Biochemist: The target is a response regulatory domain-containing protein from Actinoplanes.

Target sequence: MAVVLVAEDDQDIAVILARLLTRAGHTVRHQPDGLAAFEQALADPTDVLLTDLGMPRMDGLELTRAVRRHPDLRDLPIVMLSGHLNPGDRQPIEAGCCAVLLKPCPNDRLRDTVRMLADLGPHSHDGVPGCEALGFAGALPDTPHPAPPYERQRPVVRR

Starting minibinder: MSEELNRMVDDLLEYLDRNWKEPSSEVMGIIDELIEKRRQGRLSRRLIEWYQEIILDVIALEQ

Backbone model:
Amino acid sequence: MAVVLVAEDDQDIAVILARLLTRAGHTVRHQPDGLAAFEQALADPTDVLLTDLGMPRMDGLELTRAVRRHPDLRDLPIVMLSGHLNPGDRQPIEAGCCAVLLKPCPNDRLRDTVRMLADLGPHSHDGVPGCEALGFAGALPDTPHPAPPYERQRPVVRR
Amino acid sequence: MSEELNRMVDDLLEYLDRNWKEPSSEVMGIIDELIEKRRQGRLSRRLIEWYQEIILDVIALEQ
């Protein structure tokens, strides 16, 4: 069990993320943008930061960099959820994310990644992009693997 | 609401109907929530995708 801070600007999505993480046994806090999330992490103990990339005022990359620069937060585990990521884009890892998950992401992968980072706890990224201890979970997937059958990834001919 | 979003919801509902014939009341409650948000025009591509994930998560635990 861990305290997960969710930075997500869509309230309806945040509710679903909170449902998924609560079903996995975590306590969830939510903030609607990177600045609010940064301030929440400073104010209250957080075990894992789960951030979306696109947010107003302070996006997920800016939030990640701000966390890594702050002496009290710099070792906080961070997962980024991205709905769009080009192959070879290493900006999230270079900014200091421990893991990047593409959306749609199977919930068991989200759950397992959050659990592994919570168990690892605070750790340093000195000179190493991404987390060495979480290498298999921290790798950017080359091909999204959605939870539903592969038919979901193709356009359906409309009738 | 856009034709793309309606198609995404229809595709999801068709997939669920094809693969699970008697969903539990909990699963049906979440599906009803999705349908109501469609009626209200409150869906986005990302939100539909997350509804898919919570629905499938609940189904997986029931099996």

Structural biologist: All structures and binding outcomes here are computed predictions, not measurements.

Biochemist: What does I54V do in the first round?

Structural biologist: Predicted affinity decreases. I54, on the binder's third helix, rests against target I16 and L20. Valine keeps both and also touches target R19, but the binder shifts, perhaps to accommodate the shorter side chain. The start remains the running best.

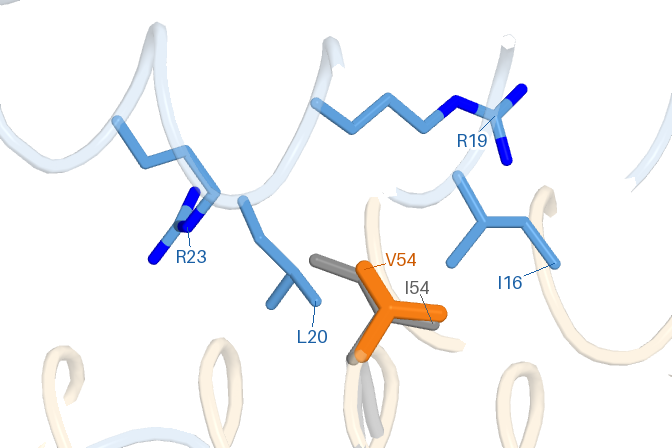
I54V beside target I16, R19, L20 and R23, with the old side chain gray, the new one orange and target residues blue. Only one of the repeated predictions is pictured each time, with dashes for its possible hydrogen bonds; the text counts only contacts that most of the models share.

Biochemist: And V58E, a turn further along?

Structural biologist: The modelled interface deteriorates sharply. V58 lies against target R23, and with glutamate there is no reliable bound arrangement. Nonpolar contact with that arginine may matter more here than an opposite charge.

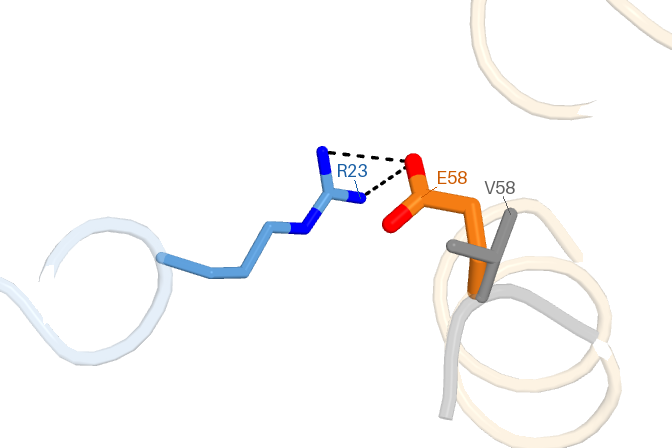
V58E beside target R23.

Biochemist: What about D57F?

Structural biologist: It is predicted to diminish binding. On the third helix, D57 touches target L20, forms a salt bridge with R23 and hydrogen-bonds to N107. Phenylalanine meets target L20, N107 and R111 in a shifted pose, but that packing apparently cannot replace the polar bonds.

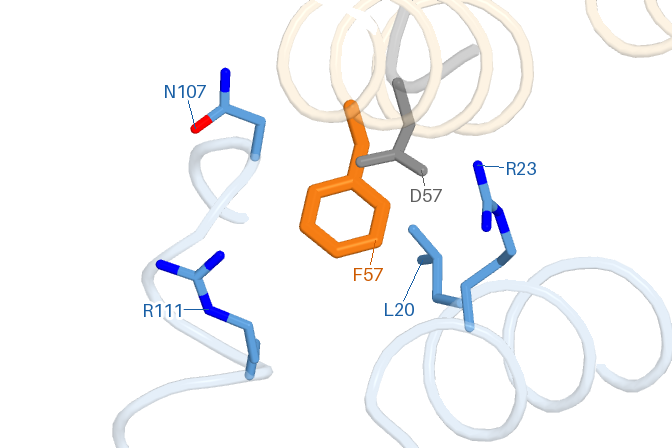
D57F with target L20, R23, N107 and R111.

Biochemist: How does E33A fare, on the second helix?

Structural biologist: Predicted affinity decreases steeply. Alanine cannot make E33's salt bridge to target R19, and the binder is no longer placed with confidence, suggesting that this charge pair helps anchor it.

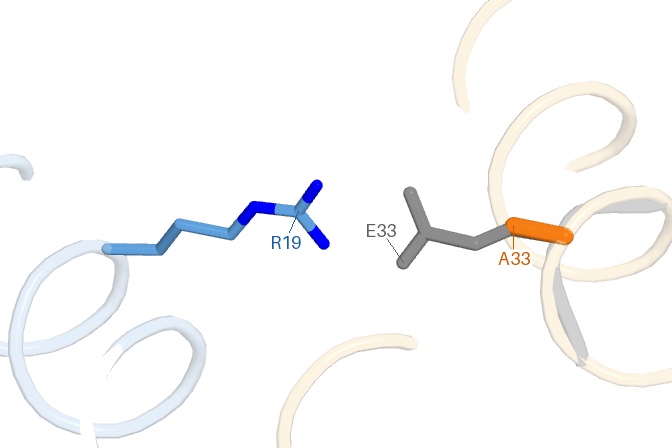
E33A near target R19, overlaid on the earlier design's pose.

Biochemist: Back at binder position 57, what does D57R do?

Structural biologist: The modelled interface deteriorates badly, leaving no dependable pose. An acid paired with target R23 becomes a positive side chain, so repulsion is a plausible cause.

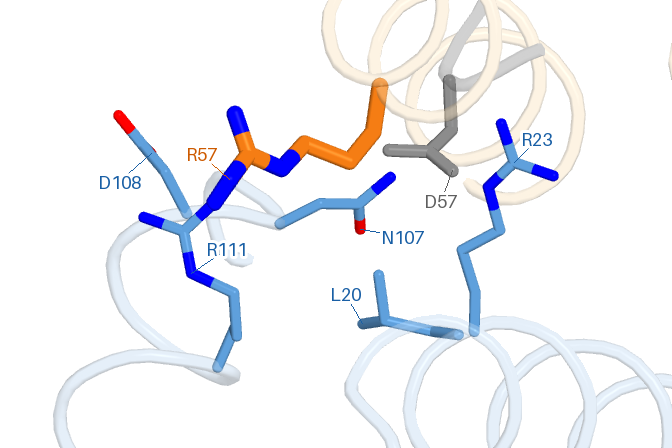
D57R with target L20, R23, N107, D108 and R111.

Biochemist: What about D11Q, on the first helix?

Structural biologist: It is predicted to boost binding and becomes the running best. Neither side chain keeps a steady hold on the target, so direct contacts don't explain the gain. The pose does shift, bringing binder E53 against target P106 and adding a backbone hydrogen bond between binder D57 and target R23.

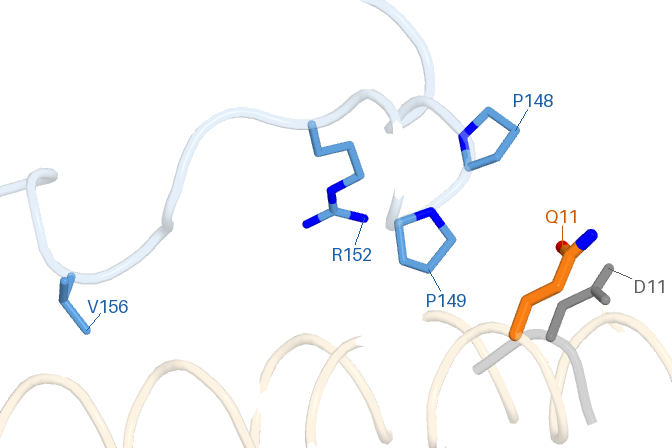
D11Q with target P148, P149, R152 and V156.

Biochemist: With Q11 in place, how does Q52D do?

Structural biologist: Predicted affinity decreases greatly. Q52, on the third helix, only grazes target P149 and R152, whereas aspartate forms a salt bridge with target R154. Elsewhere some packing is gained, but binder E49 leaves target P104 and the new backbone hydrogen bond disappears. These mixed changes don't readily explain so large a loss.

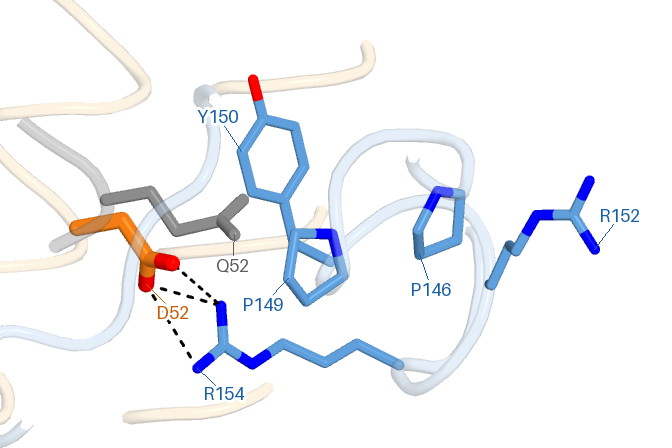
Q52D with target P146, P149, Y150, R152 and R154.

Biochemist: And the combination N19H/W50E/Y51L/E53D?

Structural biologist: The modelled interface deteriorates severely, with no trustworthy pose. Beforehand, binder N19 hydrogen-bonds to target R154, Y51 touches target I16, and E53 pairs with target R152. Binder W50 covers the target's I13, I16, L17, L20 and L110. A charge on that greasy patch is probably costly, but this round cannot single out a swap.

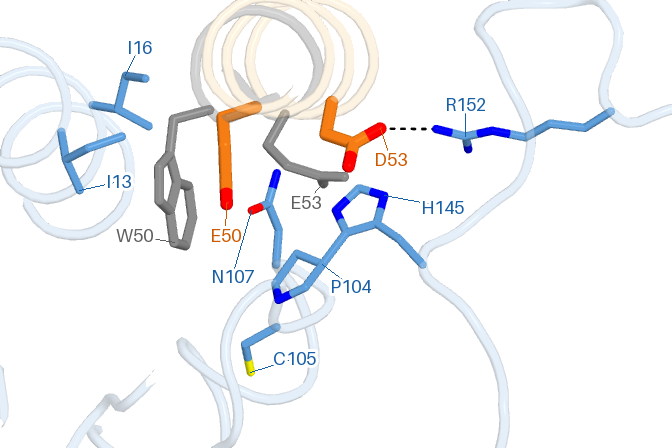
W50E and E53D with target I13, I16, P104, C105, N107, H145 and R152.

Biochemist: What does E53D do alone?

Structural biologist: It is predicted to diminish binding drastically. Besides pairing with target R152, E53 touches target P106 and hydrogen-bonds to the backbone of N107. Aspartate keeps the charge yet gives no convincing pose, so reach seems to matter. This swap could account for the previous result, though it doesn't clear the others.

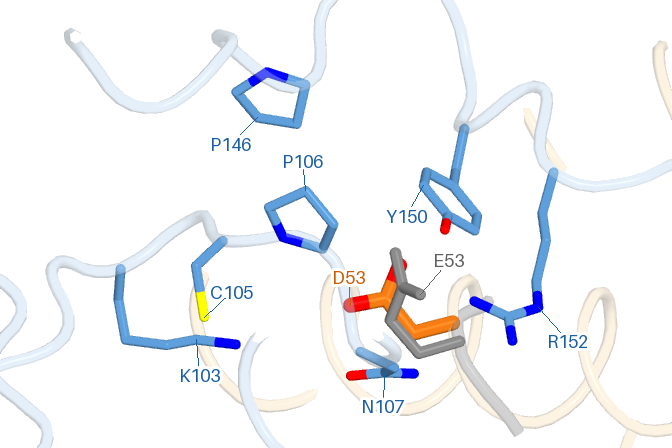
E53D with target K103, C105, P106, N107, P146, Y150 and R152.

Biochemist: How about Q11D/Y15F/N19H/Y51L?

Structural biologist: Predicted affinity decreases sharply, and the binder's placement becomes uncertain. This undoes D11Q while altering binder Y15, which lies on target P149, Y150 and P155, along with the residues that meet target R154 and I16. Their separate effects are unresolved.

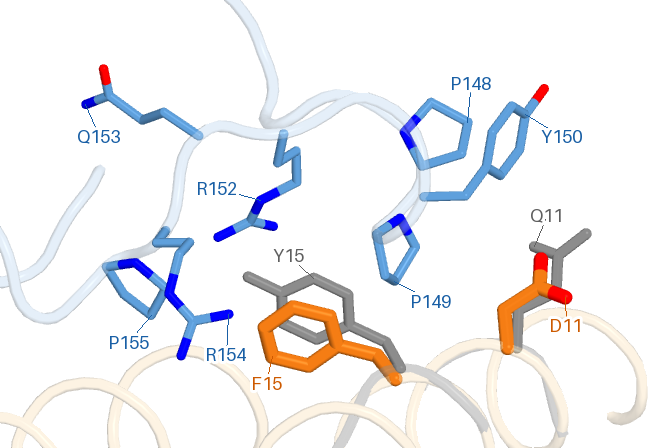
Y15F and Q11D overlaid on the earlier design's pose, with target residues including P149, Y150 and P155.

Biochemist: What happens with I54E?

Structural biologist: The modelled interface improves, and E54 joins Q11 in the running best. As the pose shifts, glutamate gives up target L20, keeps I16 and forms salt bridges with R19 and R23. This position borders both hydrophobic and basic surface, which likely suits a carbon stem with an acidic tip. Valine offers neither that reach nor that charge.

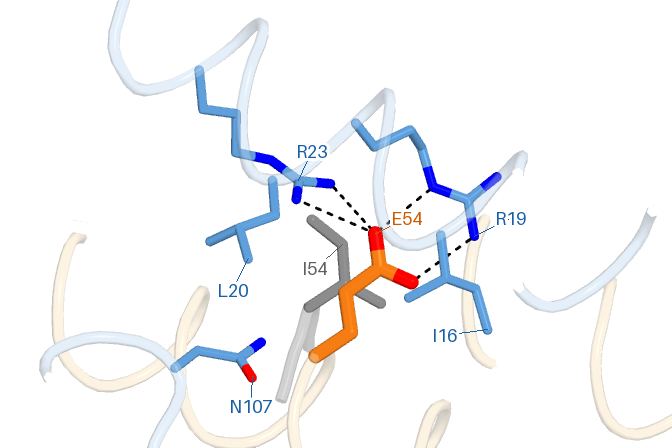
I54E with target I16, R19, L20, R23 and N107.

Biochemist: And I35L, on the second helix?

Structural biologist: Predicted affinity is essentially unchanged. Neither residue makes lasting contact with the target, and the running best keeps I35.

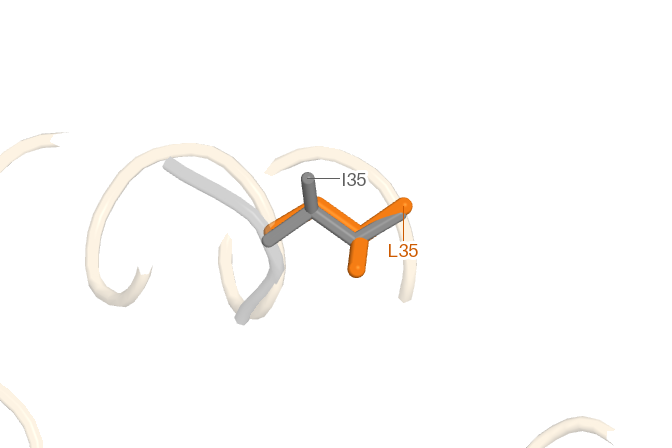
I35L, with no target residue close enough to draw.

Biochemist: What about E26Q, on the same helix?

Structural biologist: The modelled interface holds about level, so E26 stays. Its salt bridge to target R23 becomes a hydrogen bond, suggesting that a neutral polar partner is enough here.

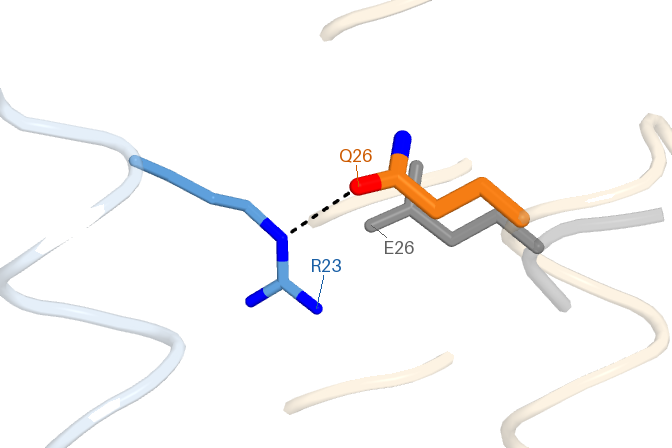
E26Q beside target R23.

Biochemist: What comes of Q11D/L12F/W20F/R46Q?

Structural biologist: Predicted affinity increases, and the whole set is carried forward. Binder R46, on the third helix, pairs with target D52 but sits near the like charge of target K103. Glutamine loses that bridge, keeps touching target I13 and hydrogen-bonds to K103. Binder L12 only brushes target P149, while F12 settles against target Y150. Binder D11 makes scant contact and F20 nothing steady. Relieved repulsion and aromatic packing are both plausible, but neither is isolated.

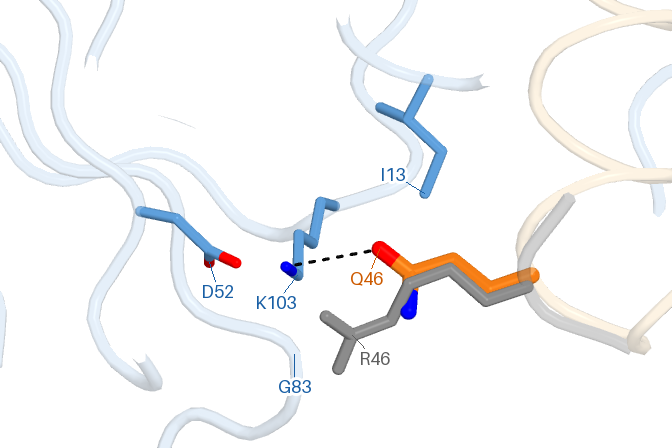
R46Q with target I13, D52, G83 and K103.

Biochemist: From there, how does N19S/E26M/I30V/K37Y fare?

Structural biologist: It is predicted to diminish binding substantially. Binder position 19 loses target P155, M26 cannot form a salt bridge with target R23, and Y37 trades the bridge to target D12 for a hydrogen bond. Binder position 30 stays marginal. Lost charge pairing may contribute, though no single swap can be blamed.

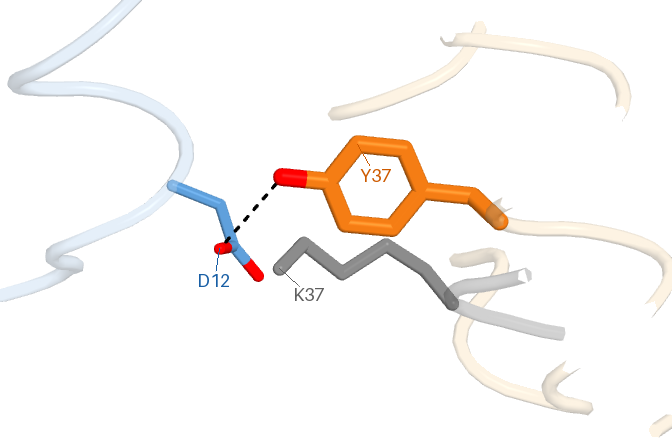
K37Y beside target D12.

Biochemist: And K37R alone?

Structural biologist: Predicted binding is about the same, and K37 stays. From the second helix, either side chain lies against target D12 and forms a salt bridge, so either positive group seems to serve.

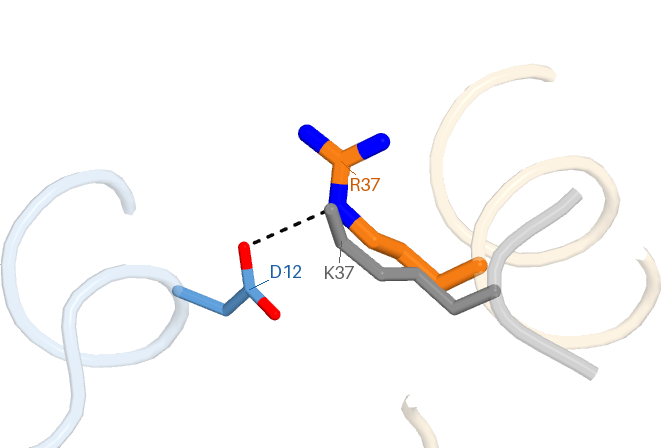
K37R beside target D12.

Biochemist: What does W50V do?

Structural biologist: Predicted affinity hardly moves, and the running best keeps W50. Tryptophan spans target I13, I16, L17, L81, K103, P104 and L110, while valine reaches only I16. The contacts don't explain this tolerance, a reminder that a heavily engaged residue need not be indispensable.

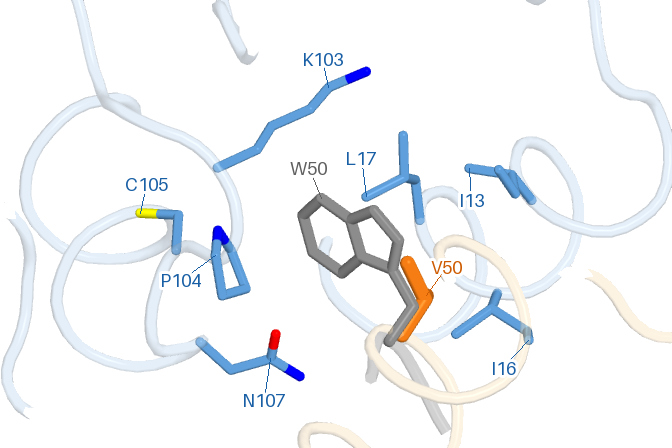
W50V with target I13, I16, L17, K103, P104, C105 and N107.

Biochemist: How about E53D/E54A/L56I/D57P?

Structural biologist: The modelled interface deteriorates drastically, with no credible pose. In the running best, E53 pairs with target R152, E54 with target R19 and R23, and D57 with target R111, while L56 lies on target P149 and Y150. The swaps shorten or remove those acids, and proline may distort the third helix. E53D is damaging alone in an earlier design, but its share here is unknown.

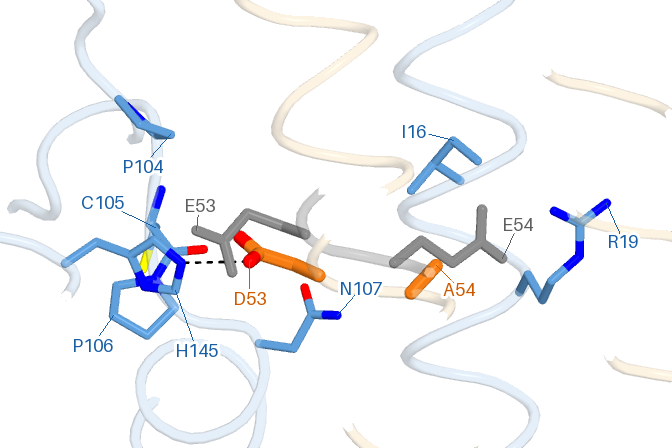
E53D and E54A with target I16, R19, P104, C105, P106, N107 and H145.

Biochemist: And E54Q/L56F/L61R/Q63V?

Structural biologist: Predicted affinity decreases steeply, and the pose shifts. Binder Q54 hydrogen-bonds to target R19 in place of the salt bridges, F56 keeps target Y150 but loses P149, and V63 lets go of target R158. Binder L61 only skims target R111, whereas R61 brings positive charge close to both it and target R23. Poorer charge matching is a likely contributor, though the swaps aren't separated.

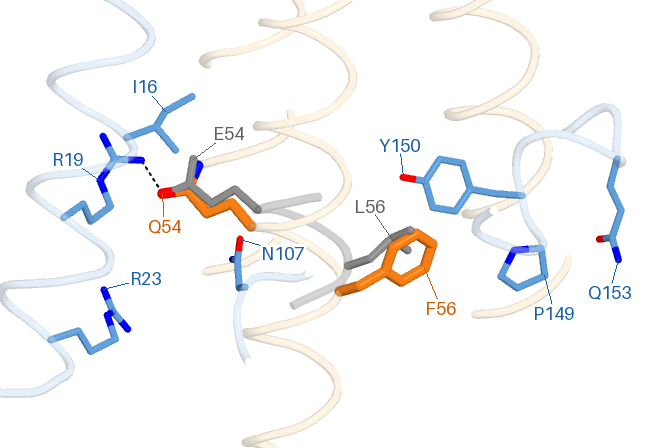
E54Q and L56F with target I16, R19, R23, N107, P149, Y150 and Q153.

Biochemist: Which design is best overall?

Structural biologist: The one carrying L12F/W20F/R46Q/I54E, with position 11 back to its starting aspartate. Its modelled interface is confident and greatly improved over the start.

Final sequence: MSEELNRMVDDFLEYLDRNFKEPSSEVMGIIDELIEKRRQGRLSRQLIEWYQEEILDVIALEQ

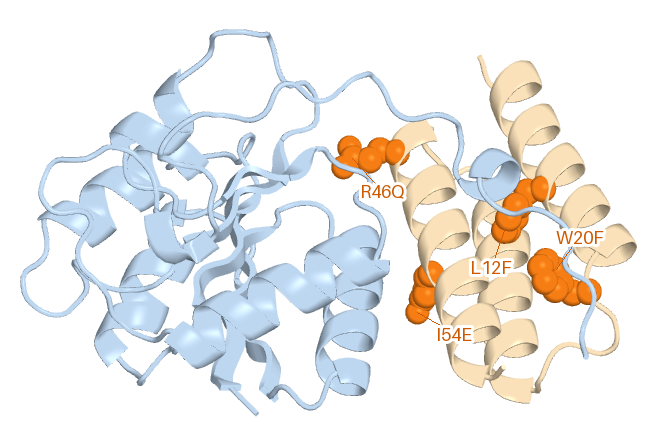
The whole final complex, with the target pale blue, the binder pale orange and side chains that differ from the start as orange spheres.

Biochemist: So what does this target want from a binder?

Structural biologist: The predictions favor acids facing its arginines: glutamate at binder position 33 for target R19, at 54 for target R19 and R23, and at 53 for target R152, plus aspartate at 57 near target N107 and R111. Binder position 26 accepts glutamate or glutamine, and 37 takes lysine or arginine opposite target D12.

They also favor valine over glutamate at binder position 58. Position 50 faces the hydrophobic patch around target I16, where tryptophan and valine do about equally well. Glutamine at 46 by target K103 and phenylalanine at 12 on target Y150 are favored as part of a group.

They argue against shortening binder E53, removing the acids at 33 or 57, and placing aspartate at 52 or valine at 54. Positive charge near target R23 and R111 also looks unfavorable, as do, less certainly, a charge at binder position 50 and proline in the third helix.